# Side-chain swaps in an antibody Fv against a phage integrase domain

The target is the N-terminal SAM-like domain of a phage integrase from Thomasclavelia cocleata. The site is a mostly helical surface, interrupted by a loop, that mixes charged, polar and hydrophobic side chains.

Target sequence: MVFKNILNEVYYEYMEYEGKQVRGYNTIVYYENTMKNYIENSIGRMKIRFIKYKQLQDYFNELEKNKSHTTAVNAKKVIFATL

Starting Fv: VH: QVQLPESGPRLVKPSETLSLTCSVSGESIDSILYWWTWIRQHPGKGLEWIGNILSGVSPVYSPSLKTRLTISIDTSKNQFYLRLNSATAADTAVYYCARFPAPGLESPENPRLGPVWGQGTTVTVSS VL: DIVMTQSPLSLPVTPGEPASISCRSSQSLLHSNGDTNLDWYLQKPGQSPQLLIYLVSNRASGVPDRFSGSGSGTYFTLKISRVEAEDVGVYYCMQKSELPYTFGQGTKVEIK

This is the structural model for those sequences.
Amino acid sequence: MVFKNILNEVYYEYMEYEGKQVRGYNTIVYYENTMKNYIENSIGRMKIRFIKYKQLQDYFNELEKNKSHTTAVNAKKVIFATL
Amino acid sequence: QVQLPESGPRLVKPSETLSLTCSVSGESIDSILYWWTWIRQHPGKGLEWIGNILSGVSPVYSPSLKTRLTISIDTSKNQFYLRLNSATAADTAVYYCARFPAPGLESPENPRLGPVWGQGTTVTVSS
Amino acid sequence: DIVMTQSPLSLPVTPGEPASISCRSSQSLLHSNGDTNLDWYLQKPGQSPQLLIYLVSNRASGVPDRFSGSGSGTYFTLKISRVEAEDVGVYYCMQKSELPYTFGQGTKVEIK
């Protein structure tokens, strides 16, 4: 049976058992800051299987406009590292 | 133009359920760019946040109302809802729906994502 | 919960003169993403709250430039450079840095 997981929960499980063991210190800090700043209280609360491509694209586009291309790319990296 | 009219019964008897609808027009409620929000204002007093909902996510509730409160969303009707069980006279207020931008999305260069409020609807809880 | 405290709570004004309202938060409103999530609203008699200033200092669309906001951290100010009769109502500061969103008590501005 495939478990239905919230993005936040899958991210923290990944970091606990794999991500911190294979990523450098600066990347770990960056991932955790990106989660705290943008994802945890937004898309991170959604079940992964219900996240639509258009929702992701709209979110990344607005984040790029409001903050930066780099911020948007890093949010993508965090989300897709979790998937 | 985004609009958020509130609707529902203006008079609610004590112990009954207060039920309100926010009808969103001018944008899709299925957007994850915004928290869809209920706020109320008691007679002659300030503003109180009630709760938020994001499409596809469990709502977040005010701790003082959590045990009586349900907020839900229907994307097919582009509406979100407030249900407050076991109403008392203390629940008499003007109720507003609103949207607030998700973290990091609001900026002076792109103000269109800013907060939007409904007109408000008065609900009286009385015998 | 972040407590928002406004001063003064009542502000009688003479048209043409400046006015100033302060708002203090019980903790910093600077979010780790760099935003300071402090807004100002005006509620005119019989109306819903209308956004005046967002993110400390940015005027909402259609808001006259006689309104300005400033501040940082825990202390914020709304200024009206020349009060007009249409500016009467109750002014609220609001934080949206964390849930629950919280509001100041309101400042009632009225013509003396």

Every structure and binding outcome here comes from computation, with nothing measured. Numbering is sequential along each chain. Binder residues carry VH or VL, and unprefixed residues are the target's. Each mutant is built on the current lead, initially the starting Fv.

## 1. VH L54Q

VH L54, in CDR-H2, rests against S42. Set against the current lead, the VH L54Q mutant is predicted to be an equivalent binder and is not kept. Glutamine only grazes S42, while hydrogen bonds come and go elsewhere. The leucine contact seems to contribute little.

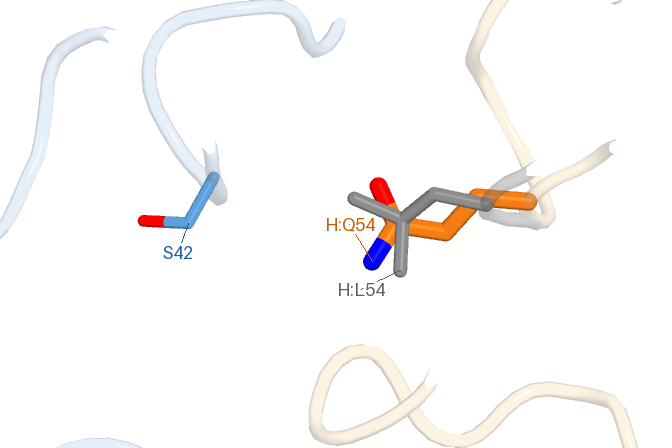
VH L54Q beside S42, with the old side chain gray, the new one orange and target residues blue. The close-ups each come from a single predicted structure, whose polar contacts are dashed; the text counts only contacts that most of the models share.

## 2. VH S58Y + VL S32L

VH S58, in CDR-H2, brushes R45. VL S32, in CDR-L1, lies against K36 and hydrogen-bonds to N37. Note on this pair: predicted binding goes down, and the current lead stands. The mutant has no reliable pose to inspect. Leucine cannot replace the serine's side-chain hydrogen bond, but the bulky tyrosine could equally be responsible.

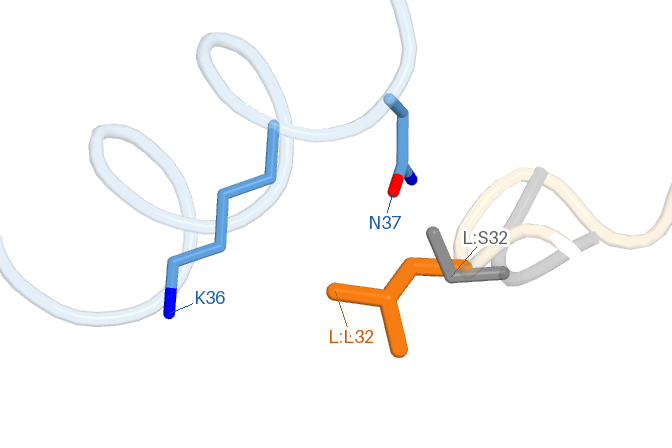
VL S32L with target K36 and N37.

## 3. VH I32L + VL S32N

VH I32, in CDR-H1, sits among I43, M46, Q55 and Y59, and VL S32 meets K36 and N37. Relative to the current lead, these swaps make the modelled interaction weaker and are dropped. Again the pose is too uncertain to explain the result. Both setbacks enlarge VL S32, which hints at limited room there without isolating it.

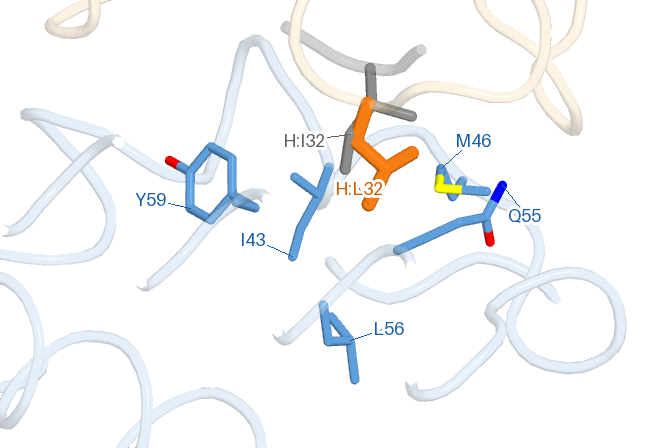
VH I32L with target I43, M46, Q55, L56 and Y59.

## 4. VH V57A

VH V57, in CDR-H2, leans on R45 and M46 in the target's loop. There is reason to expect that VH V57A makes binding much stronger, and it becomes the current lead. Alanine keeps both contacts, and neighbouring VH G56 gains a backbone-to-backbone hydrogen bond with K47. Removing the branched side chain probably lets the two loops fit more closely. That bond also appeared with VH L54Q, however, so it is unlikely to explain the whole gain.

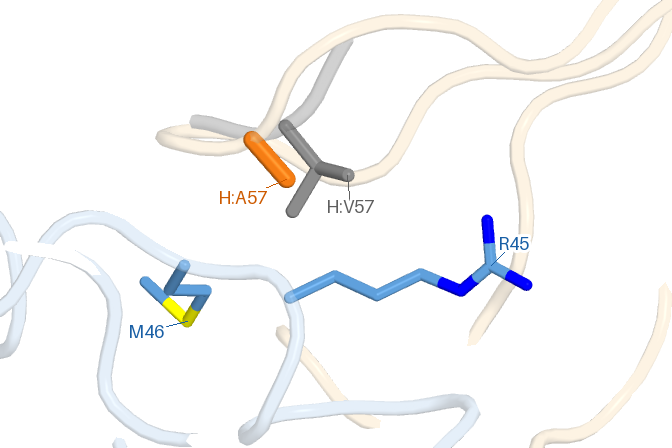
VH V57A with target R45 and M46.

## 5. VH P103E + VH N110G

In CDR-H3, VH P103 skims N37, Y38 and S42, and VH N110 hydrogen-bonds to N66. This mutant is computed to bind about as well as the current lead and is set aside. Glutamate comes near K36 without forming a salt bridge, and glycine has no lasting contact. The bond to N66 looks dispensable here.

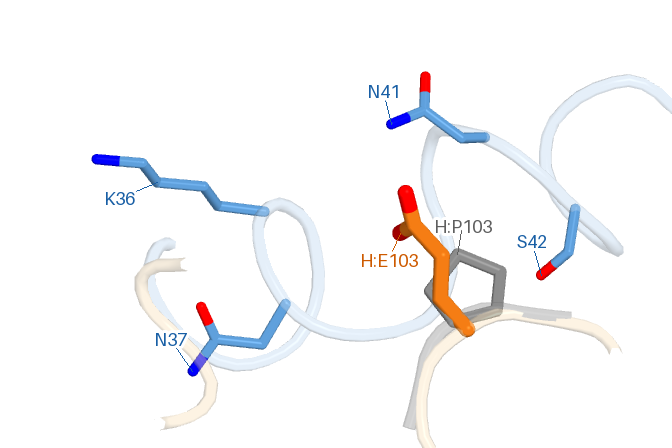
VH P103E with target K36, N37, N41 and S42.

## 6. VH I32S + VH E109K

VH I32 contacts I43, M46, Q55 and Y59, while VH E109, in CDR-H3, has no stable partner. Note on this pair: predicted binding goes up, and both swaps enter the current lead.

Serine stays against I43 and Q55 and hydrogen-bonds to the Q55 backbone. Lysine lies along N66 and bonds to the K67 backbone, as do the backbones of VH G104 and VH E106. Trading hydrophobic bulk for a hydrogen bond may help, as may removing a negative charge near K67. Their shares cannot be separated.

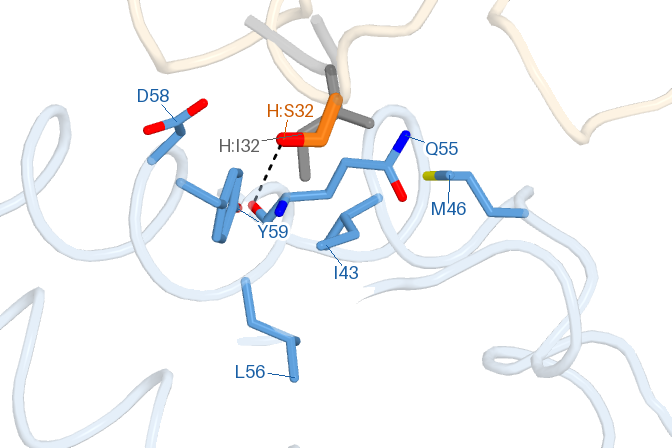
VH I32S with target I43, M46, Q55, L56, D58 and Y59.

## 7. VL H31K

VL H31, in CDR-L1, rests on N37. Relative to the current lead, VL H31K makes the predicted interaction weaker and is not adopted. Lysine hardly reaches N37. Further away, VH S32 loses I43 and VH L105 loses Y59, while other contacts form along the target's loop. In this background, losing the ring's support may shift how the Fv sits.

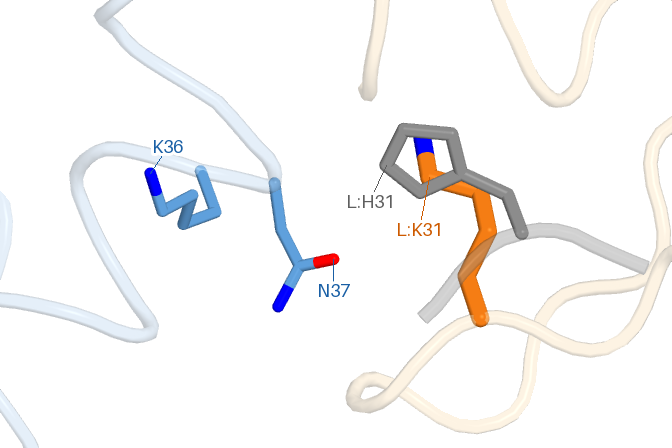
VL H31K with target K36 and N37.

## 8. VH S55F + VH G56D + VH S58T

In CDR-H2, VH S55 grazes M46, VH G56 pairs backbones with K47, and the VH S58 backbone bonds to R45. These swaps are expected to make binding much weaker, so the current lead stays.

Phenylalanine reaches M46, F50 and Q55, and aspartate contacts K47 and F50. But the bond to R45 goes, VH D30 loses its K52 salt bridge and a Q55 hydrogen bond, and VH W35 loses its bond to the N41 backbone. The added local contacts may come at the cost of the overall fit, with no single swap clearly to blame.

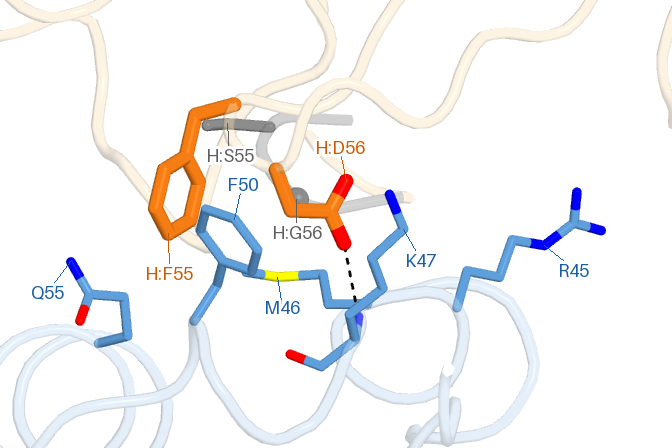
VH G56D and VH S55F with target R45, M46, K47, F50 and Q55.

## 9. VH G104F + VH R112Y

In CDR-H3, the VH G104 backbone bonds to K67. VH R112 forms a salt bridge with E62 but also sits near the positive K65. Set against the current lead, this mutant is a far weaker binder in the model and is discarded. Both rings make only glancing contact, and the hydrogen bond and salt bridge vanish. Glycine allows backbone shapes that phenylalanine resists, so the loop may be distorted, though either swap could contribute.

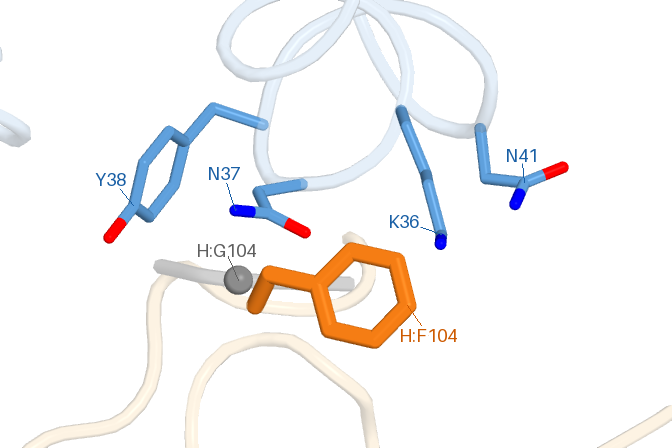
VH G104F with target K36, N37, Y38 and N41.

## 10. VH S32R + VH L33I + VL S32D

VH S32 touches I43 and Q55, VH L33 lies against E62, and VL S32 meets K36 and N37. Note on this trio: predicted binding drops sharply, and none is kept.

Arginine adds hydrogen bonds to the F50 backbone and Q55, isoleucine reaches Y59, and aspartate trades the N37 bond for a K36 salt bridge. These attractive contacts do not explain the drop. Losses elsewhere, including the VH G104 bond to K67, suggest a disturbed fit.

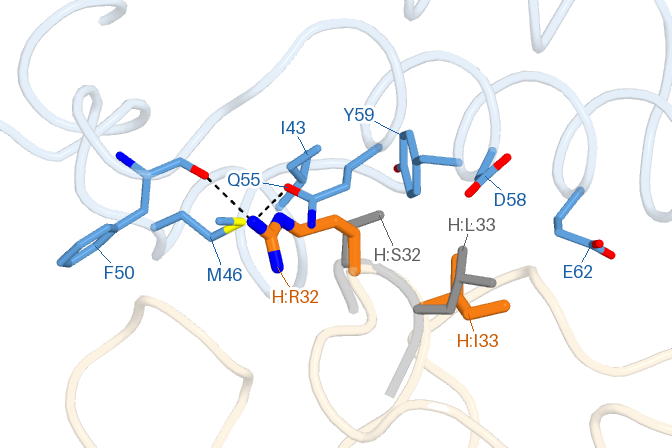
VH S32R and VH L33I with target I43, M46, F50, Q55, D58, Y59 and E62.

## 11. VH S55Y + VL H31K + VL L99M

VH S55 brushes M46, VL H31 rests on N37, and VL L99, in CDR-L3, has no persistent target contact. Relative to the current lead, these swaps make the predicted interaction stronger, and all are carried forward.

Tyrosine settles against M46 and F50, lysine skims K36 and N37, and methionine stays off the target. VL N33 gains a hydrogen bond to Y38, while the VH D30 salt bridge to K52 is lost. An aromatic ring suits the hydrophobic methionine and phenylalanine, and VL H31K alone was unfavourable, so tyrosine is the likeliest contributor. It is not isolated, though, and a similar ring in mutant 8 did not ensure a gain.

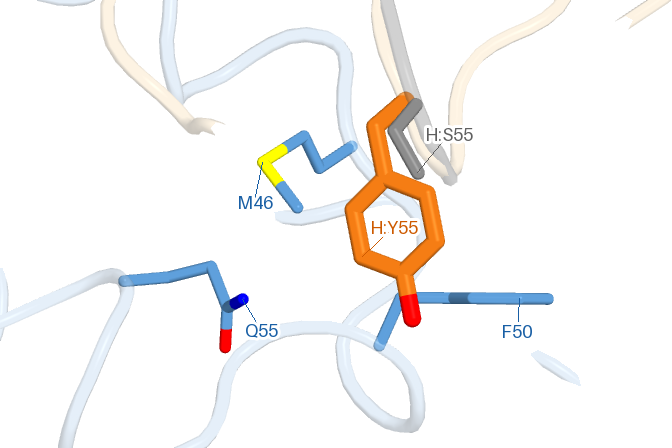
VH S55Y with target M46, F50 and Q55.

## 12. VH L54F

VH L54 now contacts S42 and M46. VH L54F is expected to make binding neither stronger nor weaker, and leucine stays. The ring adds I43, while VH A102 loses S42 and VH N110 loses its packing against N66. Together with the glutamine result, this suggests a tolerant position.

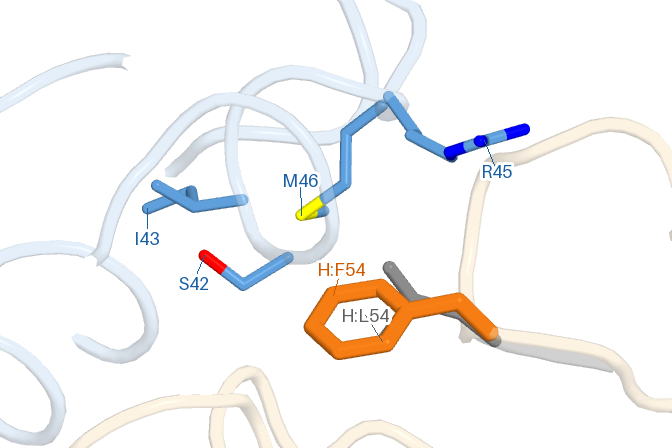
VH L54F with target S42, I43, R45 and M46.

## 13. VH L113P

VH L113, in CDR-H3, lies against E62. The VH L113P mutant is predicted to match the current lead and is not retained. Proline only grazes E62 and N66. A leucine against a charged side chain probably offers little to lose.

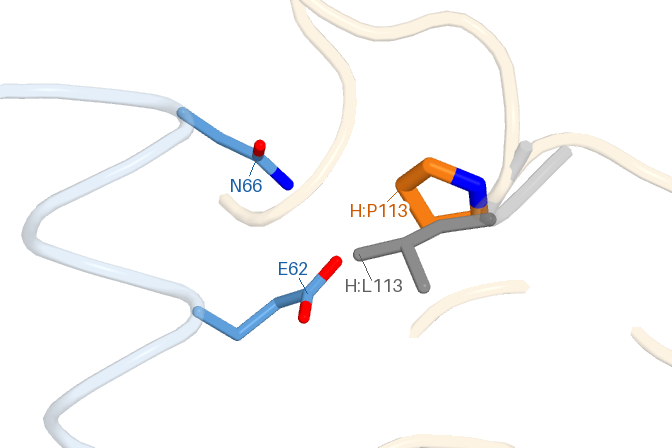
VH L113P with target E62 and N66.

## 14. VH L105F

VH L105, in CDR-H3, nestles against Y59, E62 and L63, and its backbone bonds to N66. Note on VH L105F: computed binding stays put, as does the current lead. Phenylalanine covers the same patch and loses the backbone bond, but VH G104 and VH S107 form new bonds to N66. Either hydrophobic side chain appears adequate.

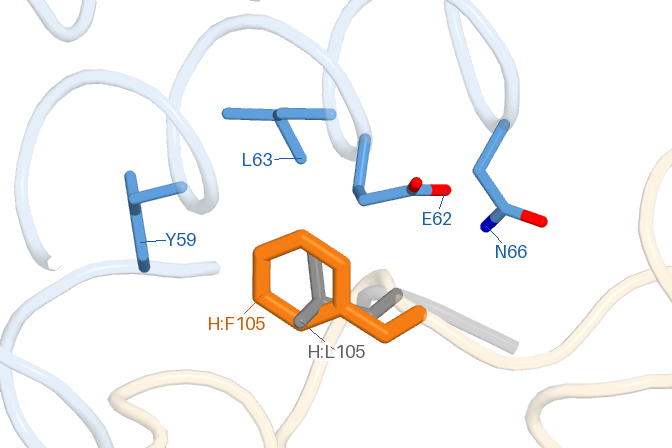
VH L105F with target Y59, E62, L63 and N66.

## 15. VH G56A

VH G56 pairs backbones with K47. Relative to the current lead, VH G56A leaves the predicted interaction about the same, and glycine stays. Alanine preserves the bond and adds contact with M46 and F50. There seems to be room for a methyl group, but little reward.

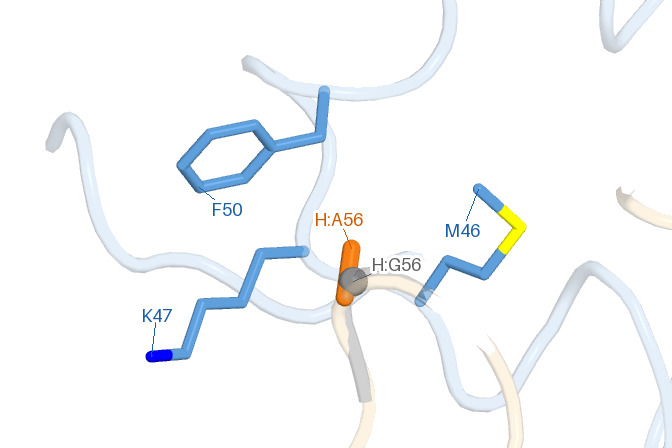
VH G56A with target M46, K47 and F50.

## 16. VH D30G + VH L33Y + VH G104Y

In CDR-H1, the VH D30 backbone bonds to Q55, and VH L33 spans D58, Y59 and E62. VH G104 skims N37, Y38, L63 and K67. There is reason to expect that these swaps make binding far weaker, and they are dropped.

VH Y104 contacts Y38, S42, Y59 and L63 and bonds to K67 through its backbone. Yet VH G30 loses the Q55 bond, VH Y33 keeps only E62, and VH S32 leaves I43 and Q55. CDR-H1 appears dislodged, whether by its own swaps or by the new bulk in CDR-H3.

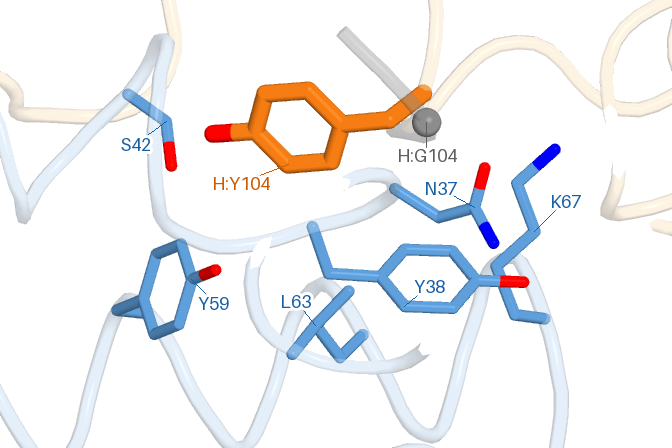
VH G104Y with target N37, Y38, S42, Y59, L63 and K67.

## 17. VH Y55R + VH G56P

VH Y55 covers M46 and F50, and VH G56 bonds to the K47 backbone. Set against the current lead, this mutant is predicted to be a much weaker binder and is rejected. Arginine bonds to the F50 backbone but gives up the ring's packing and brings positive charge near K52. Proline, which has no backbone NH, loses the K47 bond. Either could be costly, and restoring the VH D30 salt bridge to K52 does not compensate.

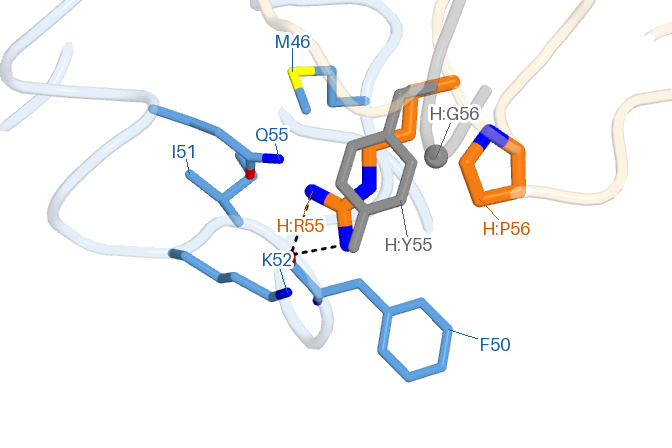
VH Y55R and VH G56P with target M46, F50, I51, K52 and Q55.

## 18. VH D30Q + VH K109T + VH R112K

The VH D30 backbone bonds to Q55, VH K109 engages N66 and K67, and VH R112 pairs with E62 near K65. Note on this trio: predicted binding holds level, and the current lead is unchanged. Glutamine keeps the backbone bond, while VH T109 and VH K112 have no lasting contacts. VH N110 gains a bond to E62, and VL K31 one to the N37 backbone. The lost contacts seem replaceable, perhaps offset by these gains.

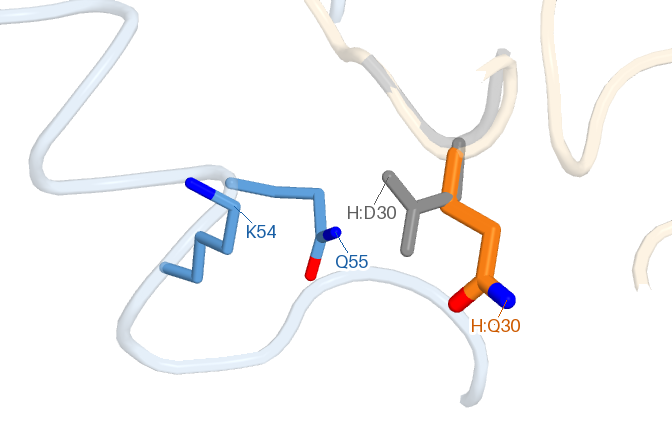
VH D30Q with target K54 and Q55.

## What the target wants

The best design is mutant 11, which carries VH I32S + VH S55Y + VH V57A + VH E109K + VL H31K + VL L99M. It has a confidently modelled interface and is predicted to bind far better than the starting Fv.

Final Fv: VH: QVQLPESGPRLVKPSETLSLTCSVSGESIDSSLYWWTWIRQHPGKGLEWIGNILYGASPVYSPSLKTRLTISIDTSKNQFYLRLNSATAADTAVYYCARFPAPGLESPKNPRLGPVWGQGTTVTVSS VL: DIVMTQSPLSLPVTPGEPASISCRSSQSLLKSNGDTNLDWYLQKPGQSPQLLIYLVSNRASGVPDRFSGSGSGTYFTLKISRVEAEDVGVYYCMQKSEMPYTFGQGTKVEIK

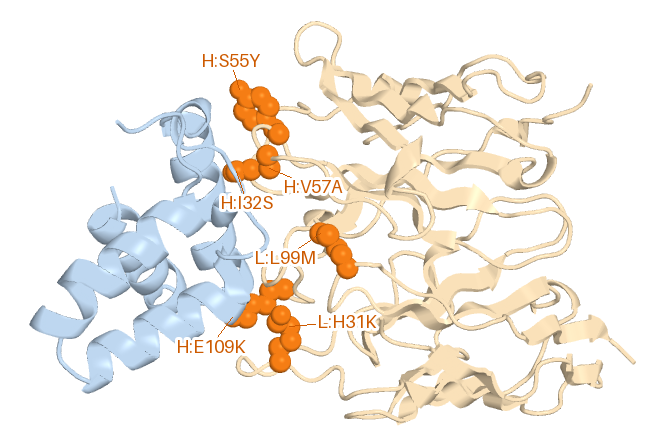
The final complex, with the target pale blue, the binder pale orange and side chains that differ from the start as orange spheres.

The predictions favor a close CDR-H2 fit along R45 to F50. Alanine at VH 57 is the one isolated gain. Beside it, they favor glycine or alanine at VH 56 to pair with the K47 backbone and, less certainly, tyrosine at VH 55 over M46 and F50.

Along the helices, they favor serine at VH 32 against Q55 and leucine or phenylalanine at VH 105 against Y59 and L63, with polar CDR-H3 groups reaching N66 and K67. VH 54 and VH 113 tolerate the swaps tried, and the salt bridges to K52 and E62 appear expendable.

The changes to avoid are aromatic rings at VH 104, aspartate or proline at VH 56, arginine at VH 32 or VH 55, and replacements for VH L33 or VL S32, although each was tried only alongside other swaps. Overall, the predictions favor preserving the fit of the loops over adding contacts through larger side chains.